# Designing a minibinder against a Dps family ferritin

The target is a ferritin of the Dps family from Spirochaetales.

Target sequence: MVSIEKRLAKHVSDLAVLFIKLHDYHWHVRGPQFKVLHELTEALYDGVNEQYDAIAERLVQLGGKAPASAAVYARESSISEAGAAFYTADDILSGVIKDFEYLLGEYKVTRKLAADIDDAATDTLFADYIKDLEKQIWMLKAMKA

The site is mostly helical and spans two stretches of the target, Q33 to L44 and D132 to M143. It mixes nonpolar residues (V36, L40, L44, W138, M139, L140, M143) with charged ones (K35, E39, D132, K135).

The starting binder has 63 residues: SDDDEEELEELLEEMEEAVEEGDQEKFAKAFVKLLKFFKKNPKSDKAMKKFMKKLKKNFFKKN

The predicted pose of the binder on its target:
């Protein structure tokens, strides 16, 4: 039904929105865990930016066109902006876990599609991201407890 | 102090062991202890940098 190119384009839009959302968290975190979350969200948005670029480049390598428009990102992404004035560590950890679990589910679908059509490069790329997300969600949940 | 540095190193080791073992509860306990350490040592920027370096490494380690 949905082509691998359309899925990759959606992931690019999701990661663009998440990049901004992680900056919102980074700028507006408050509380006793400020230093930890301020630095963690920075490391997270750096990682999101790397995925955003890699997935867009893979889409172009497949002969597609990567979305490069803020209006497209806002329209096509399923990730909700946070929208609060300030965030506690619990707000940020809960929000990141939710968005990472959404991405994990979506990446598993994309990985399976890639495998089904013998797209080994996309399969491998997303298998690596799935491994990363599973470990990161594991750690985030431990930090929340 | 030397006692604080030893405590930090033990807690960081406990955290890394938890990651290596895949033991989420051990990780959570180590993380809570590290938060308490930094509450007792609020001006220890060097310790915080060391902690964050190890935490980030574990987030993005490919192994």
């Amino acid at each position: 039904m949905v082509s691998i190119e359309k899925r990759l384009a959606k992931h690019v839009s999701d990661l663009a929105v998440l990049f901004i959302k992680l900056h919102d968290y980074h700028w507006h975190v408050r509380g006793p865990q400020f230093k930890v979350l301020h630095e963690l969200t920075e490391a997270l948005y750096d990682g999101v930016n790397e995925q955003y670029d890699a997935i867009a480049e893979r889409l172009v390598q497949l002969g597609g066109k990567a979305p490069a428009s803020a209006a497209v990102y806002a329209r096509e992404s399923s990730i909700s902006e946070a929208g609060a004035a300030f965030y506690t560590a619990d707000d940020i950890l809960s929000g990141v876990i939710k968005d990472f679990e959404y991405l994990l589910g979506e990446y598993k679908v994309t990985r399976k599609l890639a495998a089904d059509i013998d797209d080994a490069a996309t399969d491998t790329l997303f298998a690596d991201y799935i491994k990363d997300l599973e470990k990161q969600i594991w750690m985030l949940k431990a930090m929340k407890a | 102090s030397d006692d604080d540095e030893e405590e930090l190193e033990e807690l960081l080791e406990e955290m890394e062991e938890a990651v290596e073992e895949g033991d989420q509860e051990k990780f959570a306990k180590a993380f809570v202890k590290l938060l308490k350490f930094f509450k007792k040592n609020p001006k220890s920027d060097k310790a915080m940098k060391k902690f964050m370096k190890k935490l980030k490494k574990n987030f993005f380690k490919k192994n």

Binder helices 1 and 2 meet target W138 and A142 through V19, Q24, F27 and A28. On helix 3, M48, F51 and M52 lie against target V36, K56 forms a salt bridge with target E39, and F59 reaches between the two stretches.

All structures and binding outcomes here are computed predictions, not measurements. Each design adds mutations to the incumbent, the best binder so far, and is compared with it.

## P42→D + L55→R + K61→R + K62→V

This design is far inferior by the score, and no reliable pose emerges. The original residues have little target contact, but helix 3's L55 lies near target V36, M139 and M143, where arginine's charge may be poorly accommodated. The start remains the incumbent.

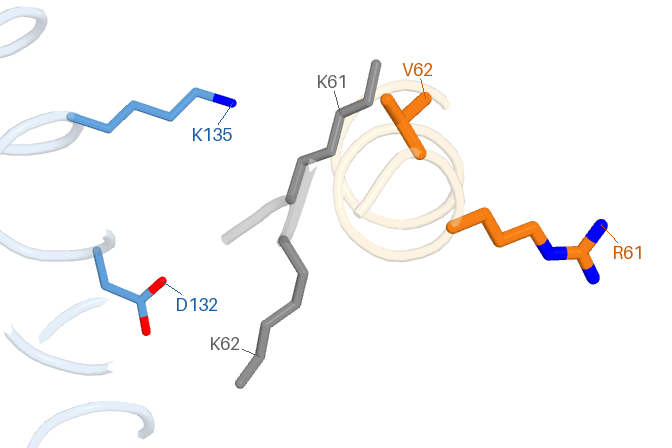
K62→V and K61→R overlaid on the earlier pose near target D132 and K135, with old side chains gray, new ones orange and target residues blue. In every panel, a dashed line is a polar contact in that particular model; the discussion ignores those that don't recur across predictions.

## Q24→W + F31→W + F59→Y + K62→D

These mutations are predicted to weaken binding greatly, and the pose is uncertain. Tryptophan cannot reproduce Q24's amide hydrogen bond to the backbone of target W138 in the same geometry, while Y59 brings a hydroxyl to a largely nonpolar patch. Either could contribute.

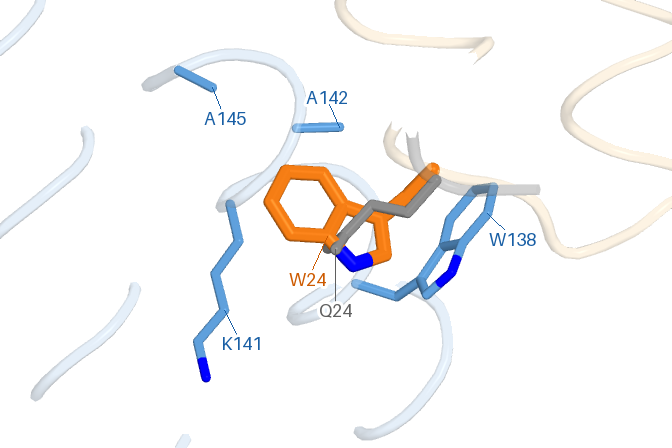
Q24→W overlaid on the earlier pose, with target W138, K141, A142 and A145.

## M48→A + K61→Y

The pair is predicted to be harmful. A48 touches target K35 and E39 but gives up methionine's contact with V36, and Y61, in the terminal loop, finds no steady partner. Binder M52 also leaves V36, so shortening residue 48 may disturb the seating of helix 3.

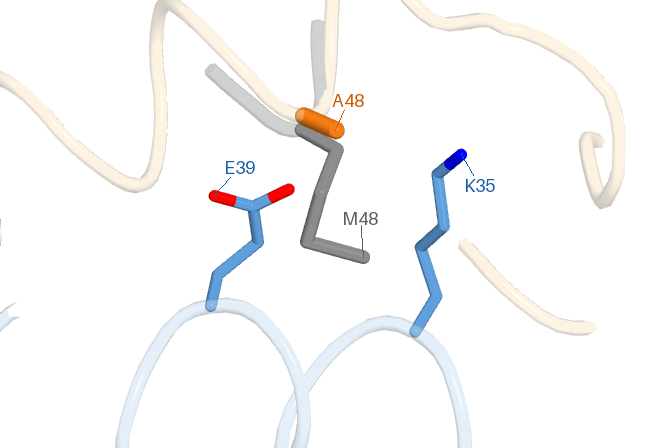
M48→A beside target K35 and E39, with the old binder overlaid on the new pose.

## K49→R + N58→L

This design is far superior by the score and becomes the incumbent. Residue 49 has no steady target contact in either form. On helix 3, L58 keeps asparagine's backbone hydrogen bond to target K135 and its contact with M139, and binder F27 gains target M143. Leucine plausibly suits a methionine neighbor better and favors the helix, though the two mutations are not tested apart.

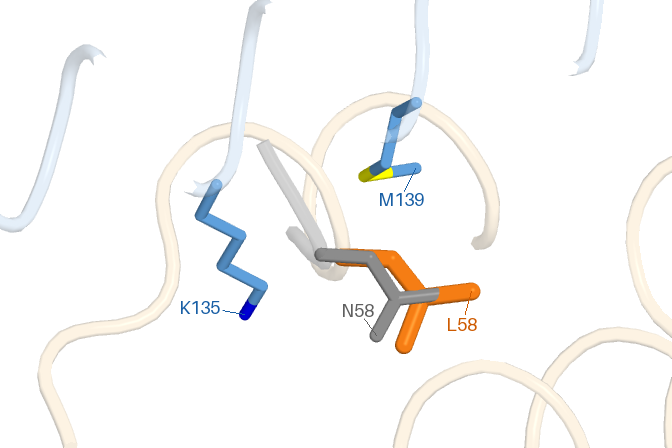
N58→L with target K135 and M139.

## Q24→D + F60→Y + K61→E + N63→W

Predicted binding weakens sharply. The shorter D24 loses the hydrogen bond to target W138 and the contact with A142. Y60 adds hydrogen bonds to the backbone of target A43 and L44, while E61 and W63 engage target K135. New contacts evidently do not guarantee a better design.

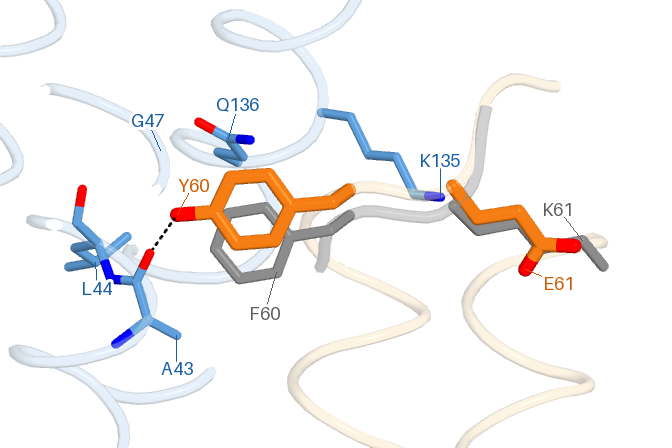
F60→Y and K61→E with target A43, L44, G47, K135 and Q136.

## G22→F + Q24→Y + M48→E + M52→V

The combination is predicted to be harmless, but brings no gain and is not kept. Y24 rests against target W138 and A142 and hydrogen-bonds to the backbone of K141, perhaps replacing glutamine's bond. E48 stays against target K35, V52 retains V36 and E39, and the loop residue F22 only grazes the target.

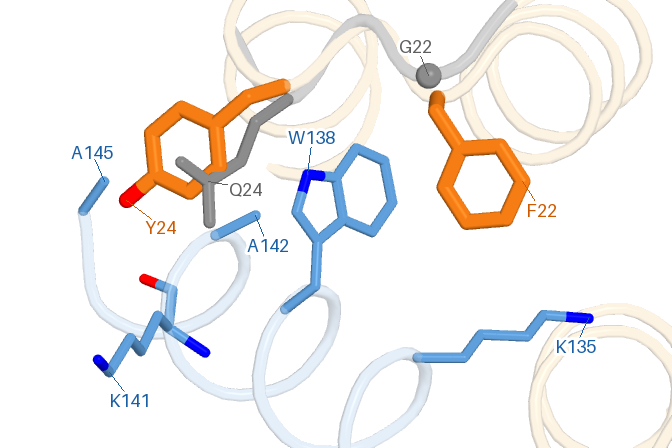
Q24→Y and G22→F with target K135, W138, K141, A142 and A145.

## G22→S + Q24→E + F59→A + N63→D

By the score, this design is much inferior. Binder F59 nestles among target L40, Q136, M139, L140 and M143, whereas alanine keeps only M139 and the backbone hydrogen bond to Q136. The vacated space is a likely cost, although E24 and D63 also lose hydrogen bonds.

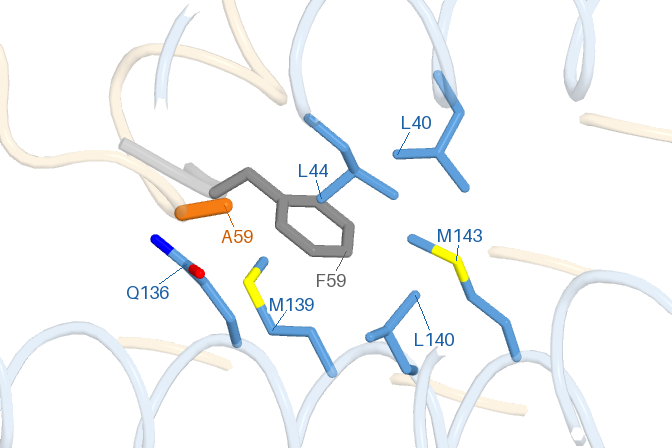
F59→A with target L40, L44, Q136, M139, L140 and M143.

## A18→N + K56→H + F59→S + F60→L

These changes are predicted to be very harmful, and the binder cannot be placed with confidence. Small, polar serine seems a poor replacement for F59's ring. Helix 3 also loses the lysine that pairs with target E39 and the ring that covers A43 and L44.

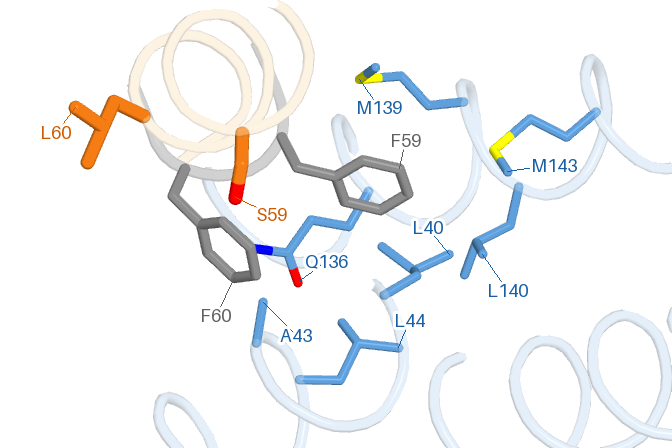
F59→S and F60→L overlaid on the earlier pose, with target L40, A43, L44, M139 and M143.

## V19→A + Q24→E + M52→Q + F59→I

The result is far inferior by the score, with no dependable pose. Isoleucine is nonpolar, but its short, branched shape may not fill F59's place. The other mutations alter binder residues facing target W138 and V36, so the cause remains open.

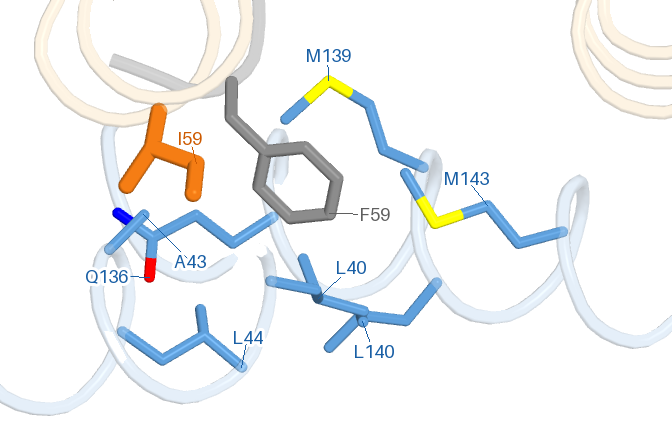
F59→I with target L40, A43, L44, Q136, M139, L140 and M143.

## F31→N + L55→W

Together these are predicted to weaken binding. W55 reaches target L40, M139 and M143, more firmly engaged than leucine was. However, N31 on helix 2 loses target V36, as does binder M52. The bulky indole may displace its neighbors, or the missing ring at 31 may outweigh its gains.

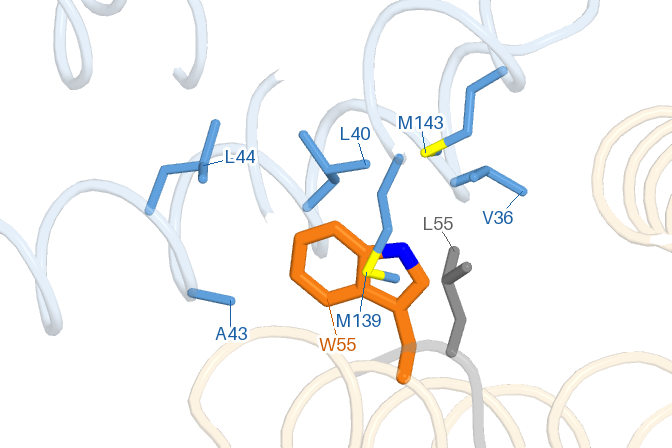
L55→W with target V36, L40, A43, L44, M139 and M143.

## L58→I + F60→Y

Though conservative, this pair is predicted to be strongly harmful. I58 keeps leucine's contacts. Y60 trades nonpolar contact with target A43 and L44 for contact with G47 and a hydrogen bond to the A43 backbone. The salt bridges to target E39 and D132 disappear, suggesting that the end of the binder shifts.

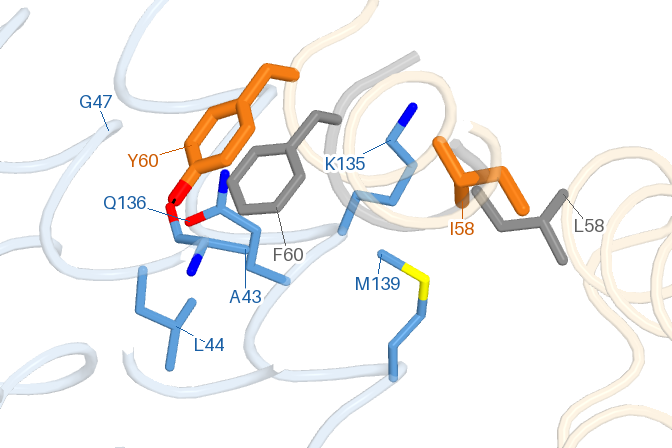
F60→Y and L58→I with target A43, L44, G47, K135, Q136 and M139.

## Q24→R + F60→Y

Binding is predicted to be much weaker. R24 still touches target W138 and A142 but makes no hydrogen bond. Y60 again bonds to the A43 backbone and leaves L44. Every design carrying Y60 so far does badly, which casts suspicion on its hydroxyl without isolating it.

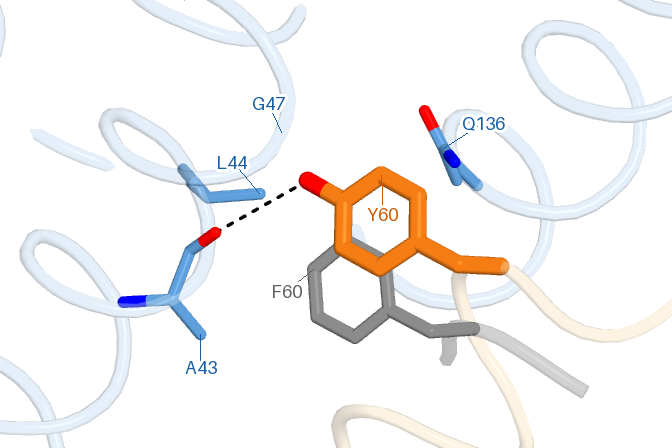
F60→Y with target A43, L44, G47 and Q136.

## F27→V + F31→M

Replacing these two helix 2 rings gives a design far inferior by the score. V27 retains target W138 and A142 but no longer reaches M139 or M143, and M31 loses V36. Nonpolar character alone seems insufficient here, and the rings probably supply necessary reach.

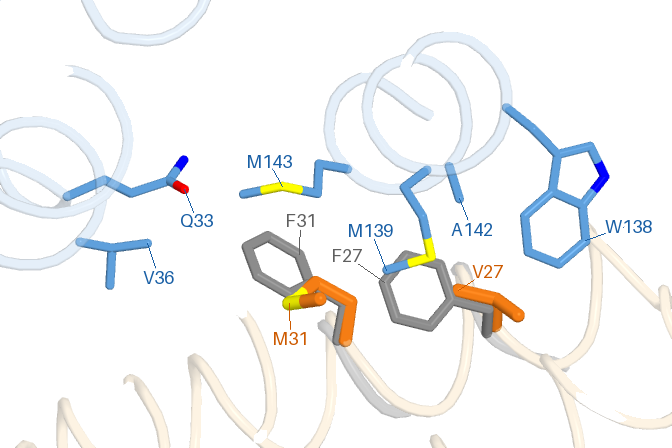
F27→V and F31→M with target Q33, V36, W138, M139, A142 and M143.

## L58→M + F59→H

The prediction is for much weaker binding, without a trustworthy pose. Methionine at 58 is a modest chemical change. Histidine at 59 is the stronger suspect, because its ring nitrogens need polar partners that the target's leucines and methionines scarcely offer.

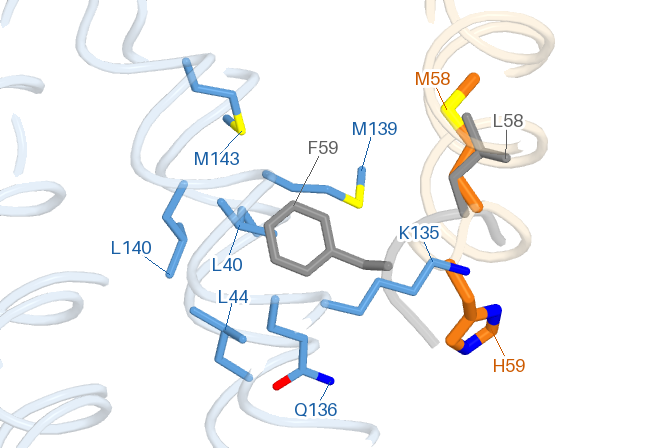
F59→H and L58→M overlaid on the earlier pose, with target L40, K135, Q136, M139 and M143.

## F59→E + K61→R

This pair is predicted to be severely harmful, and the pose is again unresolved. K61 only brushes target K135, and arginine preserves its charge. The likelier problem is E59, whose carboxylate would have to shed water to sit beside target L40 and L140.

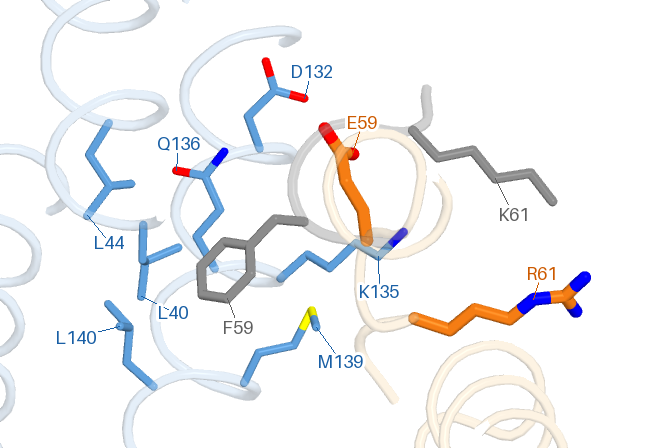
F59→E and K61→R overlaid on the earlier pose, with target L40, D132, K135, M139 and L140.

## A18→G + F31→Y + M48→H + F59→M

This design is superior by the score and becomes the incumbent. Y31 keeps target M143 and adds a hydrogen bond to Q33. H48 lies against target K35, V36 and E39 and hydrogen-bonds to E39, while binder K56 loses its salt bridge to that residue. G18, like alanine, hardly meets the target.

M59 retains target L40, Q136, M139 and L140, though not M143. A long, flexible, nonpolar chain apparently fits where smaller or more polar ones may not. No single mutation can be given the credit.

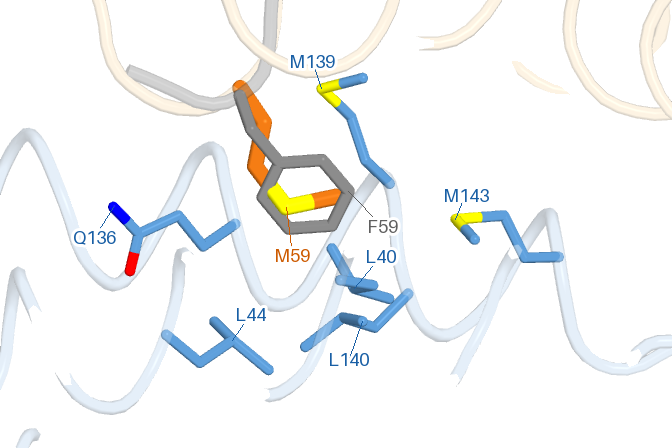
F59→M with target L40, L44, Q136, M139, L140 and M143.

## L35→A + H48→F

These mutations are predicted to weaken binding. A35 on helix 2 loses leucine's contact with target Q33. F48 keeps target K35 and V36 but cannot hydrogen-bond to E39. Binder K56 regains its salt bridge, which does not rescue the design.

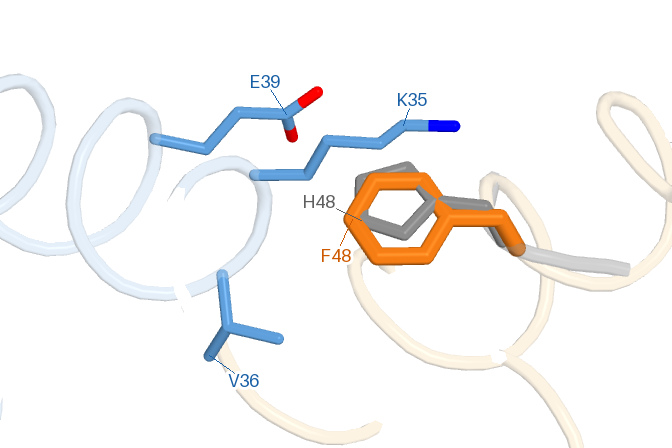
H48→F with target K35, V36 and E39.

## A28→S + K50→M

The pair is predicted to be harmless, leaving the incumbent in place. S28 stays against target A142 and adds a hydrogen bond to its backbone, perhaps only repaying the cost of desolvating a hydroxyl. Residue 50 makes no steady target contact before or after.

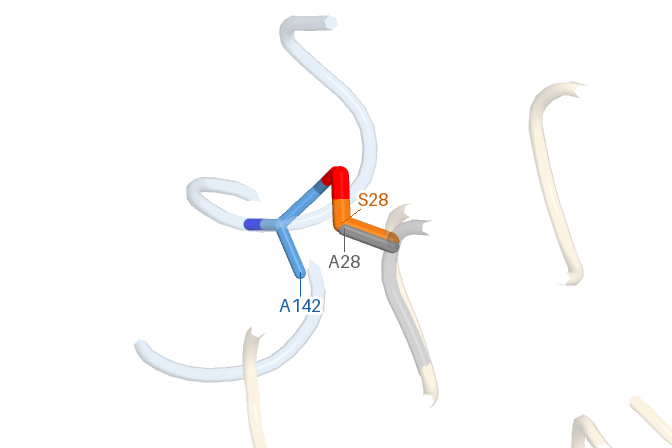
A28→S with target A142.

## The final design

The best design carries A18→G + F31→Y + M48→H + K49→R + N58→L + F59→M. It is far superior to the start by the score, and its interface is predicted with confidence.

Final sequence: SDDDEEELEELLEEMEEGVEEGDQEKFAKAYVKLLKFFKKNPKSDKAHRKFMKKLKKLMFKKN

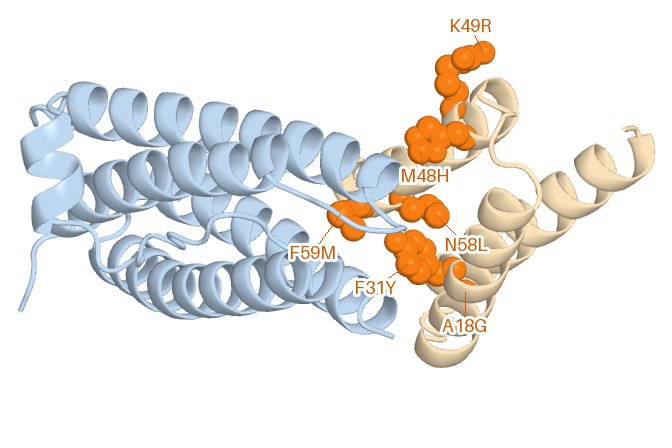
The final complex, with the target pale blue, the binder pale orange and side chains that differ from the start as orange spheres.

## What the target wants

The predictions favor nonpolar coverage of the patch around target L40, M139, L140 and M143. Binder position 59 is central and suits methionine or phenylalanine, with leucine at 58 and phenylalanine at 60 beside it. On helix 2, they favor F27 across target W138 to M143, a small residue at 28, and phenylalanine or tyrosine at 31.

Around this patch, the favored hydrogen bonds run from binder Q24 to the target W138 backbone, from Y31 to target Q33, and from H48 to target E39. Tyrosine is also tolerated at 24, while the K56 salt bridge appears dispensable.

The predictions disfavor small, branched or polar residues at 59, tyrosine at 60, charges at 24, arginine or tryptophan at 55, and removing the rings at 27 and 31. Since every mutation comes with others, these preferences are inferences from combinations.